Redesigning a nanobody against a Bacillaceae N-acetyltransferase family protein

The target, an N-acetyltransferase family protein from Bacillaceae (possibly one domain of it): MSVYVSQKSNGKGIGSTLLQHLIEVSEKNGYWMLQGGIFPENTRSLLLHKKCGFREVGRRERIGKMDGVWRDTILVERRSSKVGIT

The starting nanobody, numbered sequentially along its chain: QVQLVESGGGLVQAGGSLRLSCAASGRTGGILIMGWFRQAPGKEREFVAAILVRTGETYYADSVKGRFTISRDNAKNTVYLQMNSLKPEDTAVYYCAAIFIPGGGGIGIYNLYWGQGTQVTVSS

Structure prediction before any mutation:
Amino acid sequence: MSVYVSQKSNGKGIGSTLLQHLIEVSEKNGYWMLQGGIFPENTRSLLLHKKCGFREVGRRERIGKMDGVWRDTILVERRSSKVGIT
Amino acid sequence: QVQLVESGGGLVQAGGSLRLSCAASGRTGGILIMGWFRQAPGKEREFVAAILVRTGETYYADSVKGRFTISRDNAKNTVYLQMNSLKPEDTAVYYCAAIFIPGGGGIGIYNLYWGQGTQVTVSS
């Protein structure tokens, strides 16, 4: 189980272009599923991931400790339509 | 895990050039994308440039396109940002970033790693 710190660079973090390239590269490397953890307050990143085809799986309560504080994350995932079909 | 160490920042006059370096160490075989972000005082961190590790394909923010060039030395797991025609608005702390997915194919749990940053100051 990993704690993911994504999108601390609000509004300009991973960006839709970079996220789409991550998806493309992951598929070229044989990944049929991408998963990430997003802080619940990072609504821009949640929306960005949804626009790029990720679905929200659920909120993981106090799943990791960062700077002495236990943090929740929203687990998001994207199932590739190109890899792992057959 | 992965550690990123930036270098090459400094003070430079407008119109001048700087070259930033970012050396990746640790478990680097899972790095898929490396890039640069920057954060000016009082502003949000913004994307600058990225390079895809396997193909060498590059991407740039509109504000730096034509002036900055990202490149990678495959042998050293090091990326560079050549910054030309620098302007005062390029003044920022520049952060190296890497997107890492451990393991081979299947389920990819991506992680974003940051360096500590290097200050670039462009005087008018």

All structures here were computed, and each effect on binding is a prediction drawn from the modelled interface, not a measurement.

Design 1 combined p.Ile33Val in CDR1 with p.Tyr110Phe in CDR3. Ile33 had packed against target Leu18 and Leu22. Tyr110 had touched target Leu22, Gln35, Gly36 and Phe54, paired its backbone with Gln35 and hydrogen-bonded to His49. The design ranked worse than the starting nanobody, and no reliable complex emerged. Valine offers less hydrophobic surface and phenylalanine lacks the hydroxyl, so either loss could have mattered.

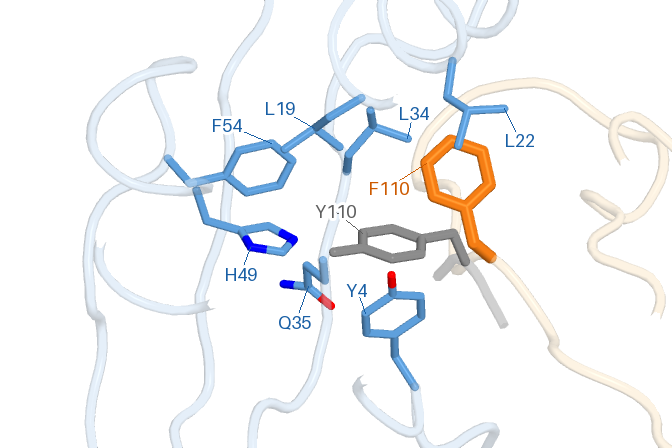
The p.Tyr110Phe replacement near target Leu22, Gln35, His49 and Phe54, with the old side chain gray, the new one orange and target residues blue. Only one of the repeated predictions is pictured each time, with dashes for its possible hydrogen bonds; only those that persist from model to model count as bonds in the text.

Design 2 made p.Gly108His and p.Asn111His in CDR3. Gly108 had formed backbone hydrogen bonds with Met33 and Gln35 in a target strand, while Asn111 lay against target Tyr4. Predicted affinity decreased, and the binder could not be placed with confidence. Histidine may have crowded the strand pairing, though the two replacements could not be separated.

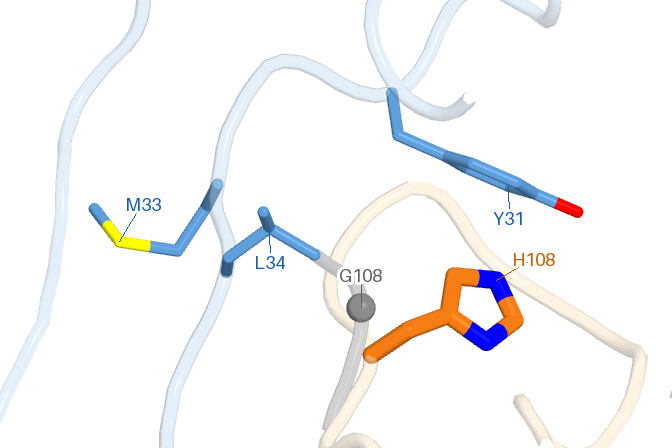
The p.Gly108His site beside target Tyr31, Met33 and Leu34.

Design 3 tried p.Gly106Arg alone, at a CDR3 glycine whose backbone bonded to that of target Gly30, Trp32 and Met33. This was predicted to weaken binding, and the pose became uncertain. A long, charged side chain may have been hard to accommodate so close to the target backbone.

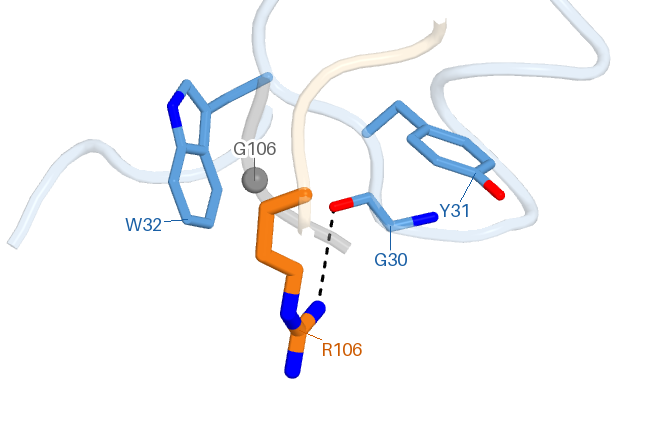
The p.Gly106Arg replacement with target Gly30, Tyr31 and Trp32.

Design 4 introduced p.Tyr59Thr in CDR2, where the tyrosine had rested on His21 in a target helix. The ranking hardly moved, so the starting nanobody remained the current lead. Threonine both touched and hydrogen-bonded to His21, and binder Ile33 also reached that histidine, apparently making up for the missing ring.

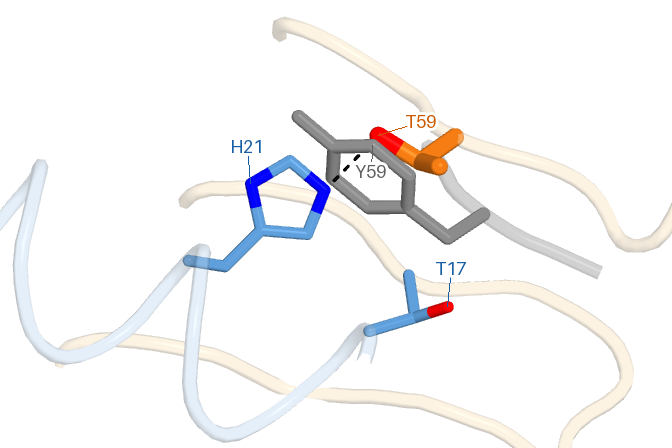
The p.Tyr59Thr replacement near target Thr17 and His21.

Design 5 used p.Gly108Pro, again at the glycine paired with target Met33 and Gln35. It was expected to be a weaker binder and had no dependable pose. Proline lacks a backbone NH and restricts the chain's shape, both plausible problems for strand pairing.

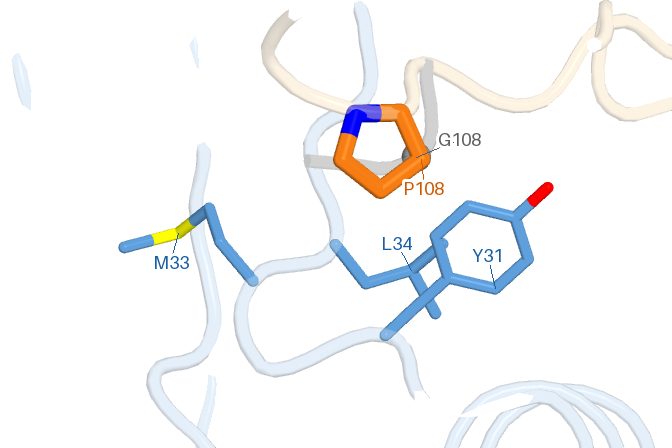
The p.Gly108Pro site next to target Tyr31, Met33 and Leu34.

Design 6 carried p.Leu32Val in CDR1, shortening a side chain that touched target Val25. The replacement was predicted to be harmless but brought no gain and was not kept. Valine still reached Val25, so a smaller hydrophobic group seemed sufficient.

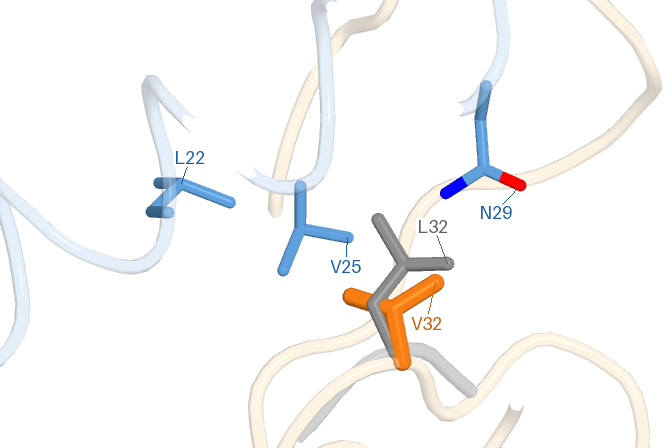
The p.Leu32Val replacement among target Leu22, Val25 and Asn29.

Design 7 made p.Gly104Ser at a CDR3 position that only grazed target Tyr31. Predicted affinity was essentially unchanged, and the current lead stood. Serine was just as marginal a contact, suggesting room for a small side chain but little for it to do.

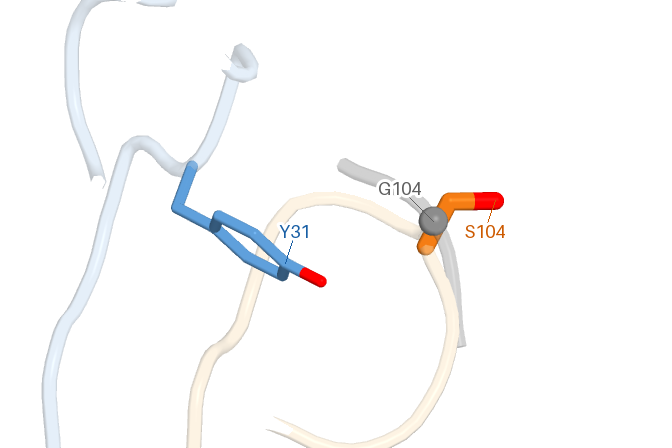
The p.Gly104Ser replacement near target Tyr31.

Design 8 paired p.Tyr59Ile, at the contact with target His21, with p.Gly108Asp, at the backbone link to target Met33 and Gln35. The pair was predicted to be harmful, and the model found no convincing arrangement. Position 108 was the likelier cause, since position 59 had accepted threonine, but neither replacement was tested alone.

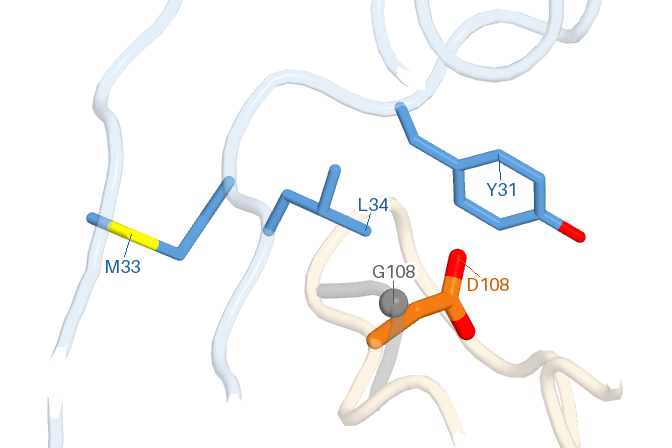
The p.Gly108Asp site with target Tyr31, Met33 and Leu34.

Design 9 combined p.Gly104Leu and p.Gly106Tyr. The first glycine had brushed target Tyr31, and the second had bonded to the backbone of target Gly30, Trp32 and Met33. This ranked worse, with the binding mode left unresolved. Adding bulk at both positions may have restricted the shapes available to this glycine-rich loop.

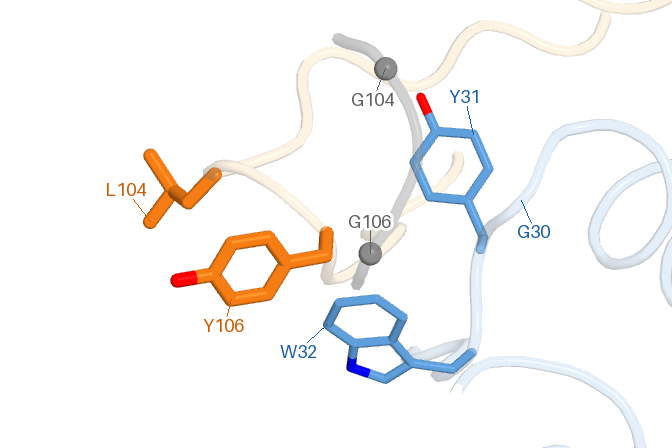
The p.Gly104Leu and p.Gly106Tyr replacements near target Gly30, Tyr31 and Trp32.

Design 10 made p.Tyr59Ser and p.Gly106Phe, changing the residue on target His21 and the glycine bonded to target Gly30, Trp32 and Met33. It ranked about level with the current lead and was not adopted. Ser59 hydrogen-bonded to His21, which binder Ile33 now touched too. Phe106 kept its backbone bonding only with Trp32 but also packed against that residue, perhaps an even trade. Glycine was therefore not strictly required at 106.

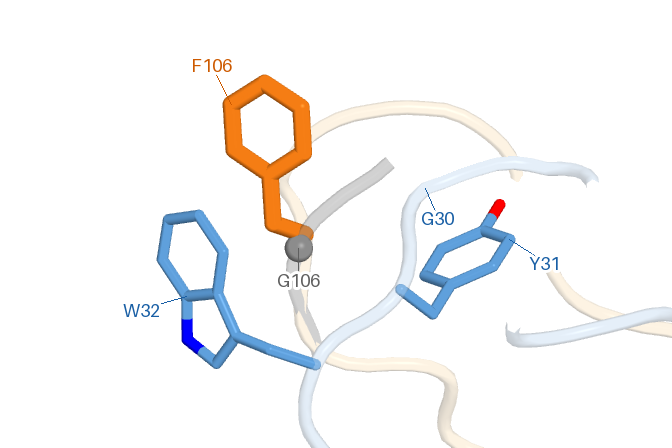
The p.Gly106Phe replacement beside target Gly30, Tyr31 and Trp32.

Design 11 tried p.Leu112Ile in CDR3, where leucine had made only a glancing contact with target Val5. No real change in binding was predicted, and leucine stayed. Isoleucine packed against target Ile14 and made a backbone hydrogen bond to target Gln7, so new contacts did not guarantee a better ranking.

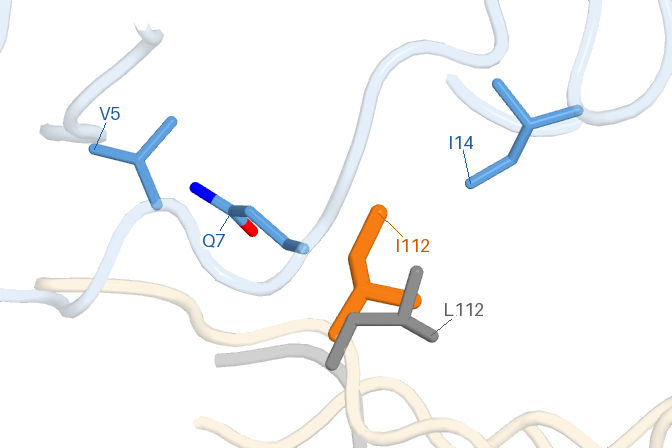
The p.Leu112Ile replacement with target Val5, Gln7 and Ile14.

Design 12 joined p.Arg54Gly in CDR2 with p.Gly106Arg. Arg54 had been at the fringe of target Asn29, and Gly106 had bonded to target Gly30, Trp32 and Met33. Predicted affinity fell, and no trustworthy pose was obtained. Arginine at 106 had done the same alone, so the effect of removing Arg54 remained unknown.

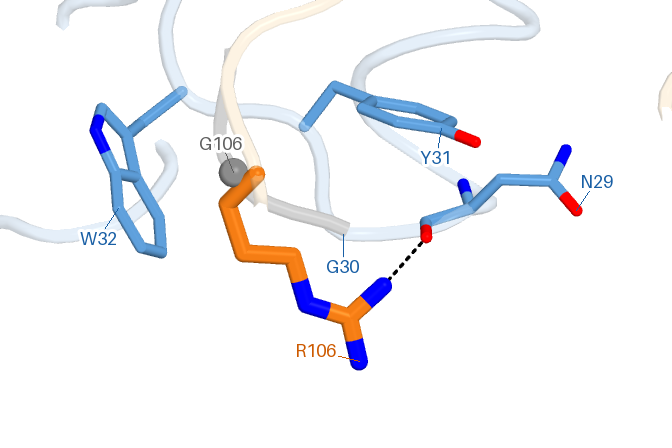
The p.Gly106Arg site near target Asn29, Gly30, Tyr31 and Trp32.

Design 13 made p.Ile101Leu in CDR3, where isoleucine had packed against target Tyr31. This was predicted to strengthen binding, and the design became the current lead. The pose shifted, with Leu101 touching target Leu22, Ser26, Tyr31 and Leu34, and binder Ile33 reaching target His21. Leucine branches farther from the backbone than isoleucine, which probably let it fit the largely hydrophobic patch between the target's helix and strand.

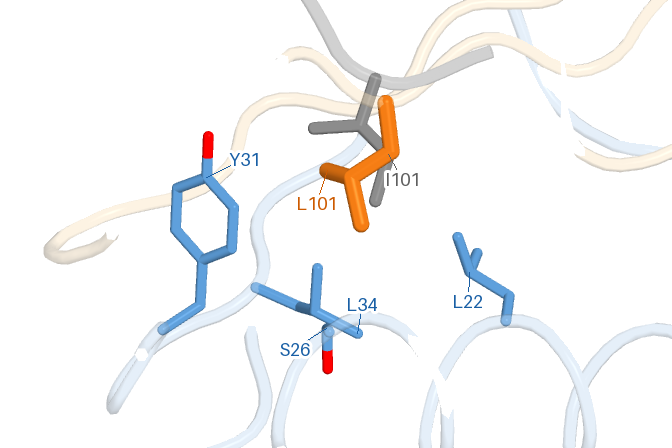
The p.Ile101Leu replacement among target Leu22, Ser26, Tyr31 and Leu34.

Design 14 added p.Ala50Leu in CDR2 and p.Asn111Tyr in CDR3. In the current lead, Ala50 scarcely reached target Leu18, and Asn111 only skimmed target Met1. Predicted affinity increased greatly, and both replacements were carried forward. In another shift of pose, Leu50 settled on target His21 and Tyr111 on target Tyr4 and Val5. Binder Ile33 moved from target Leu18 to Leu22 and Val25, while framework Phe37 took up Leu18. Binder Leu32 and Phe47 lost target Leu22 and Ile14, respectively. The larger side chains probably filled underused space, but neither could be credited alone.

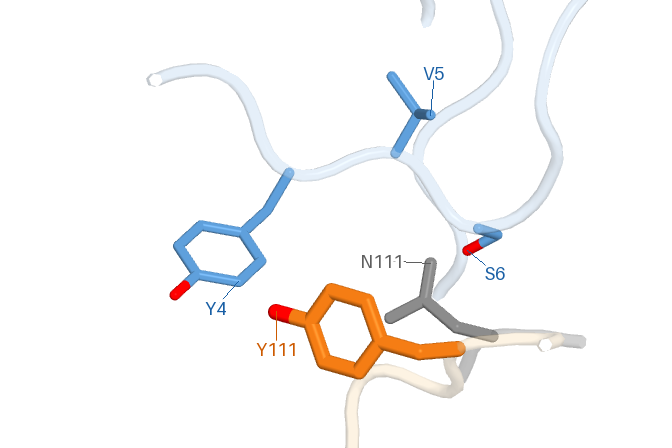
The p.Asn111Tyr replacement near target Tyr4, Val5 and Ser6, with the old binder laid onto the new pose.

Design 15 introduced p.Gly108Arg at the glycine still paired with target Met33 and Gln35. It was expected to be a much weaker binder than the current lead. Arginine preserved that pairing and both packed against and hydrogen-bonded to target Tyr31. However, binder Pro102 lost its backbone bond to Tyr31, Leu101 lost target Ser26, and Arg54 lost target Asn29. A side chain at 108 seemed to disturb its neighbours, consistent with every earlier design that replaced this glycine.

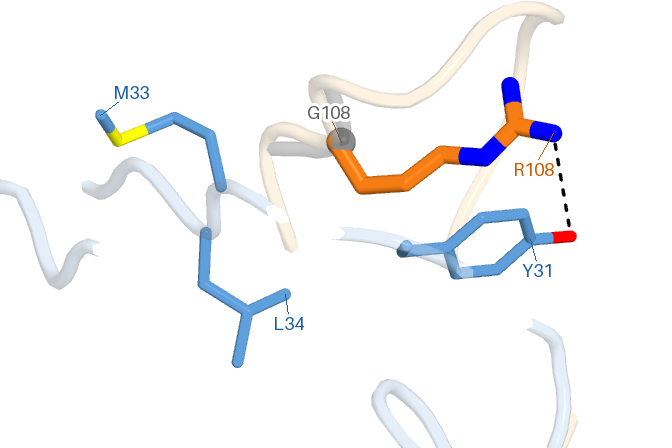
The p.Gly108Arg replacement beside target Tyr31, Met33 and Leu34.

Design 16 combined p.Val53Trp in CDR2 with p.Ile109Tyr in CDR3. Val53 had no consistent target contact, while Ile109 lay on target Gln35. The pair was predicted to be helpful and became the current lead. Tyr109 packed against target Gln35, Gly36 and Leu75 and hydrogen-bonded to the backbone of target Tyr4 and Gly37, whereas Trp53 found no stable partner. Framework Trp114 gained target Leu18, although binder Ile33 lost target Val25 and Tyr111 lost target Tyr4. The contacts pointed to Tyr109, with its ring and hydroxyl, but no design isolated it.

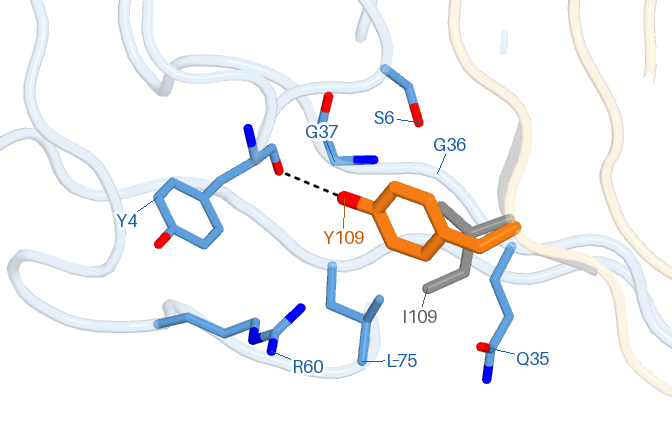
The p.Ile109Tyr replacement near target Tyr4, Gln35, Gly36, Gly37 and Leu75.

Design 17 tried p.Tyr113Arg at a CDR3 residue that lightly touched target Lys8. Its ranking was about the same, and it was not retained. Arginine made no lasting contact, while binder Arg54 slipped off target Asn29 and Leu112 off target Gln7. Position 113 appeared peripheral.

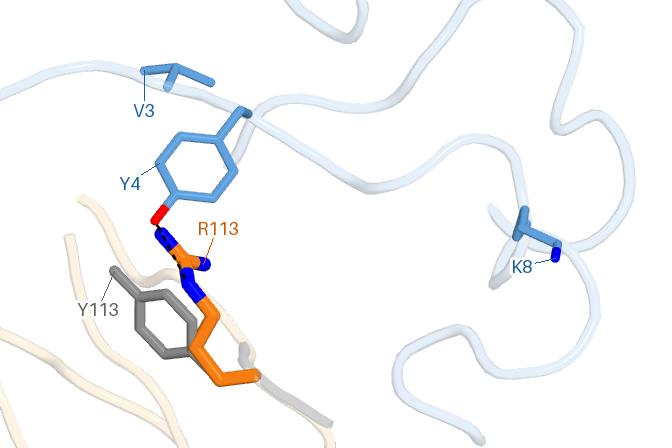
The p.Tyr113Arg replacement with target Val3, Tyr4 and Lys8.

Design 18 made p.Leu50Lys and p.Tyr113Lys, replacing the leucine on target His21 and the tyrosine near target Lys8. It ranked far worse. Lys50 still touched His21 and hydrogen-bonded to it, and Lys113 had no regular partner. Binder Leu112 lost its backbone pairing with target Ser6 and its packing against Gln7. Since arginine had been tolerated at 113, partly burying a charge at 50 was the likelier problem, though this was not tested separately.

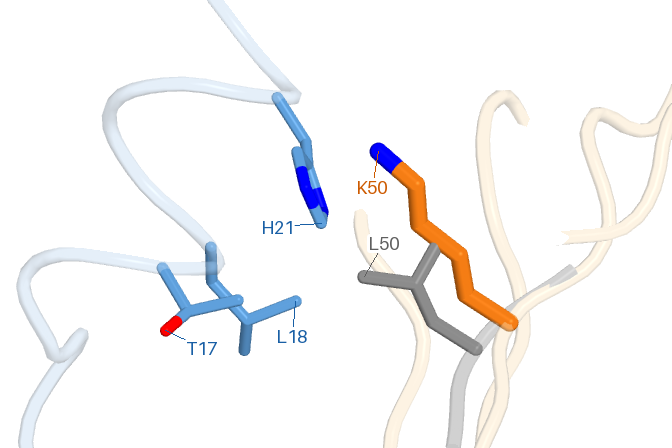
The p.Leu50Lys replacement near target Thr17, Leu18 and His21.

The best overall was design 16, carrying p.Ala50Leu, p.Val53Trp, p.Ile101Leu, p.Ile109Tyr and p.Asn111Tyr. It ranked far better than the starting nanobody, and its interface was predicted with confidence.

Its sequence: QVQLVESGGGLVQAGGSLRLSCAASGRTGGILIMGWFRQAPGKEREFVALILWRTGETYYADSVKGRFTISRDNAKNTVYLQMNSLKPEDTAVYYCAAIFLPGGGGIGYYYLYWGQGTQVTVSS

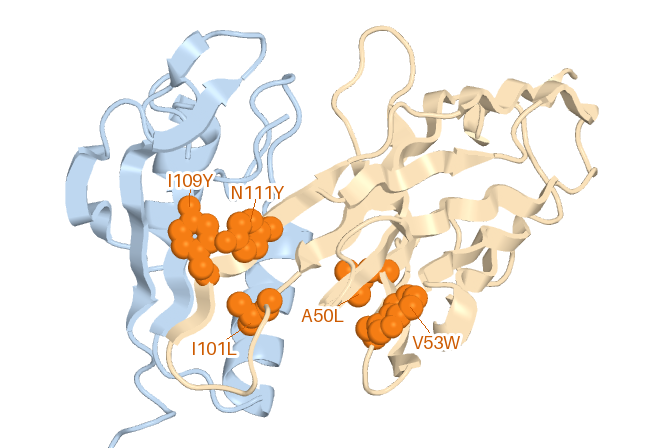
The whole final complex, with the target pale blue, the binder pale orange and side chains that differ from the start shown as orange spheres.

For this target, the predictions favor a CDR3 that pairs its backbone with the strand at target Met33 and Gln35, with glycine at binder position 108. They also favor hydrophobic cover for the target helix bearing Leu18, His21, Leu22 and Val25, supplied by binder Leu32, Ile33, Phe37, Leu50, Leu52, Ile99 and Leu101. Leucine at 101, reaching toward target Tyr31 and Leu34, was the only gain traced to a single replacement. The best design also had tyrosines at 109 and 110, combining packing with hydrogen bonds, and at 111, against the target's N-terminal segment.

Binder positions 32, 59, 104, 112 and 113 accepted the modest or polar replacements noted above without predicted benefit. The predictions argue against replacing Gly108 or placing arginine at 106. Less certainly, because these came in pairs, they disfavor lysine at 50, bulk at both 104 and 106, and trimming Ile33 while removing the Tyr110 hydroxyl.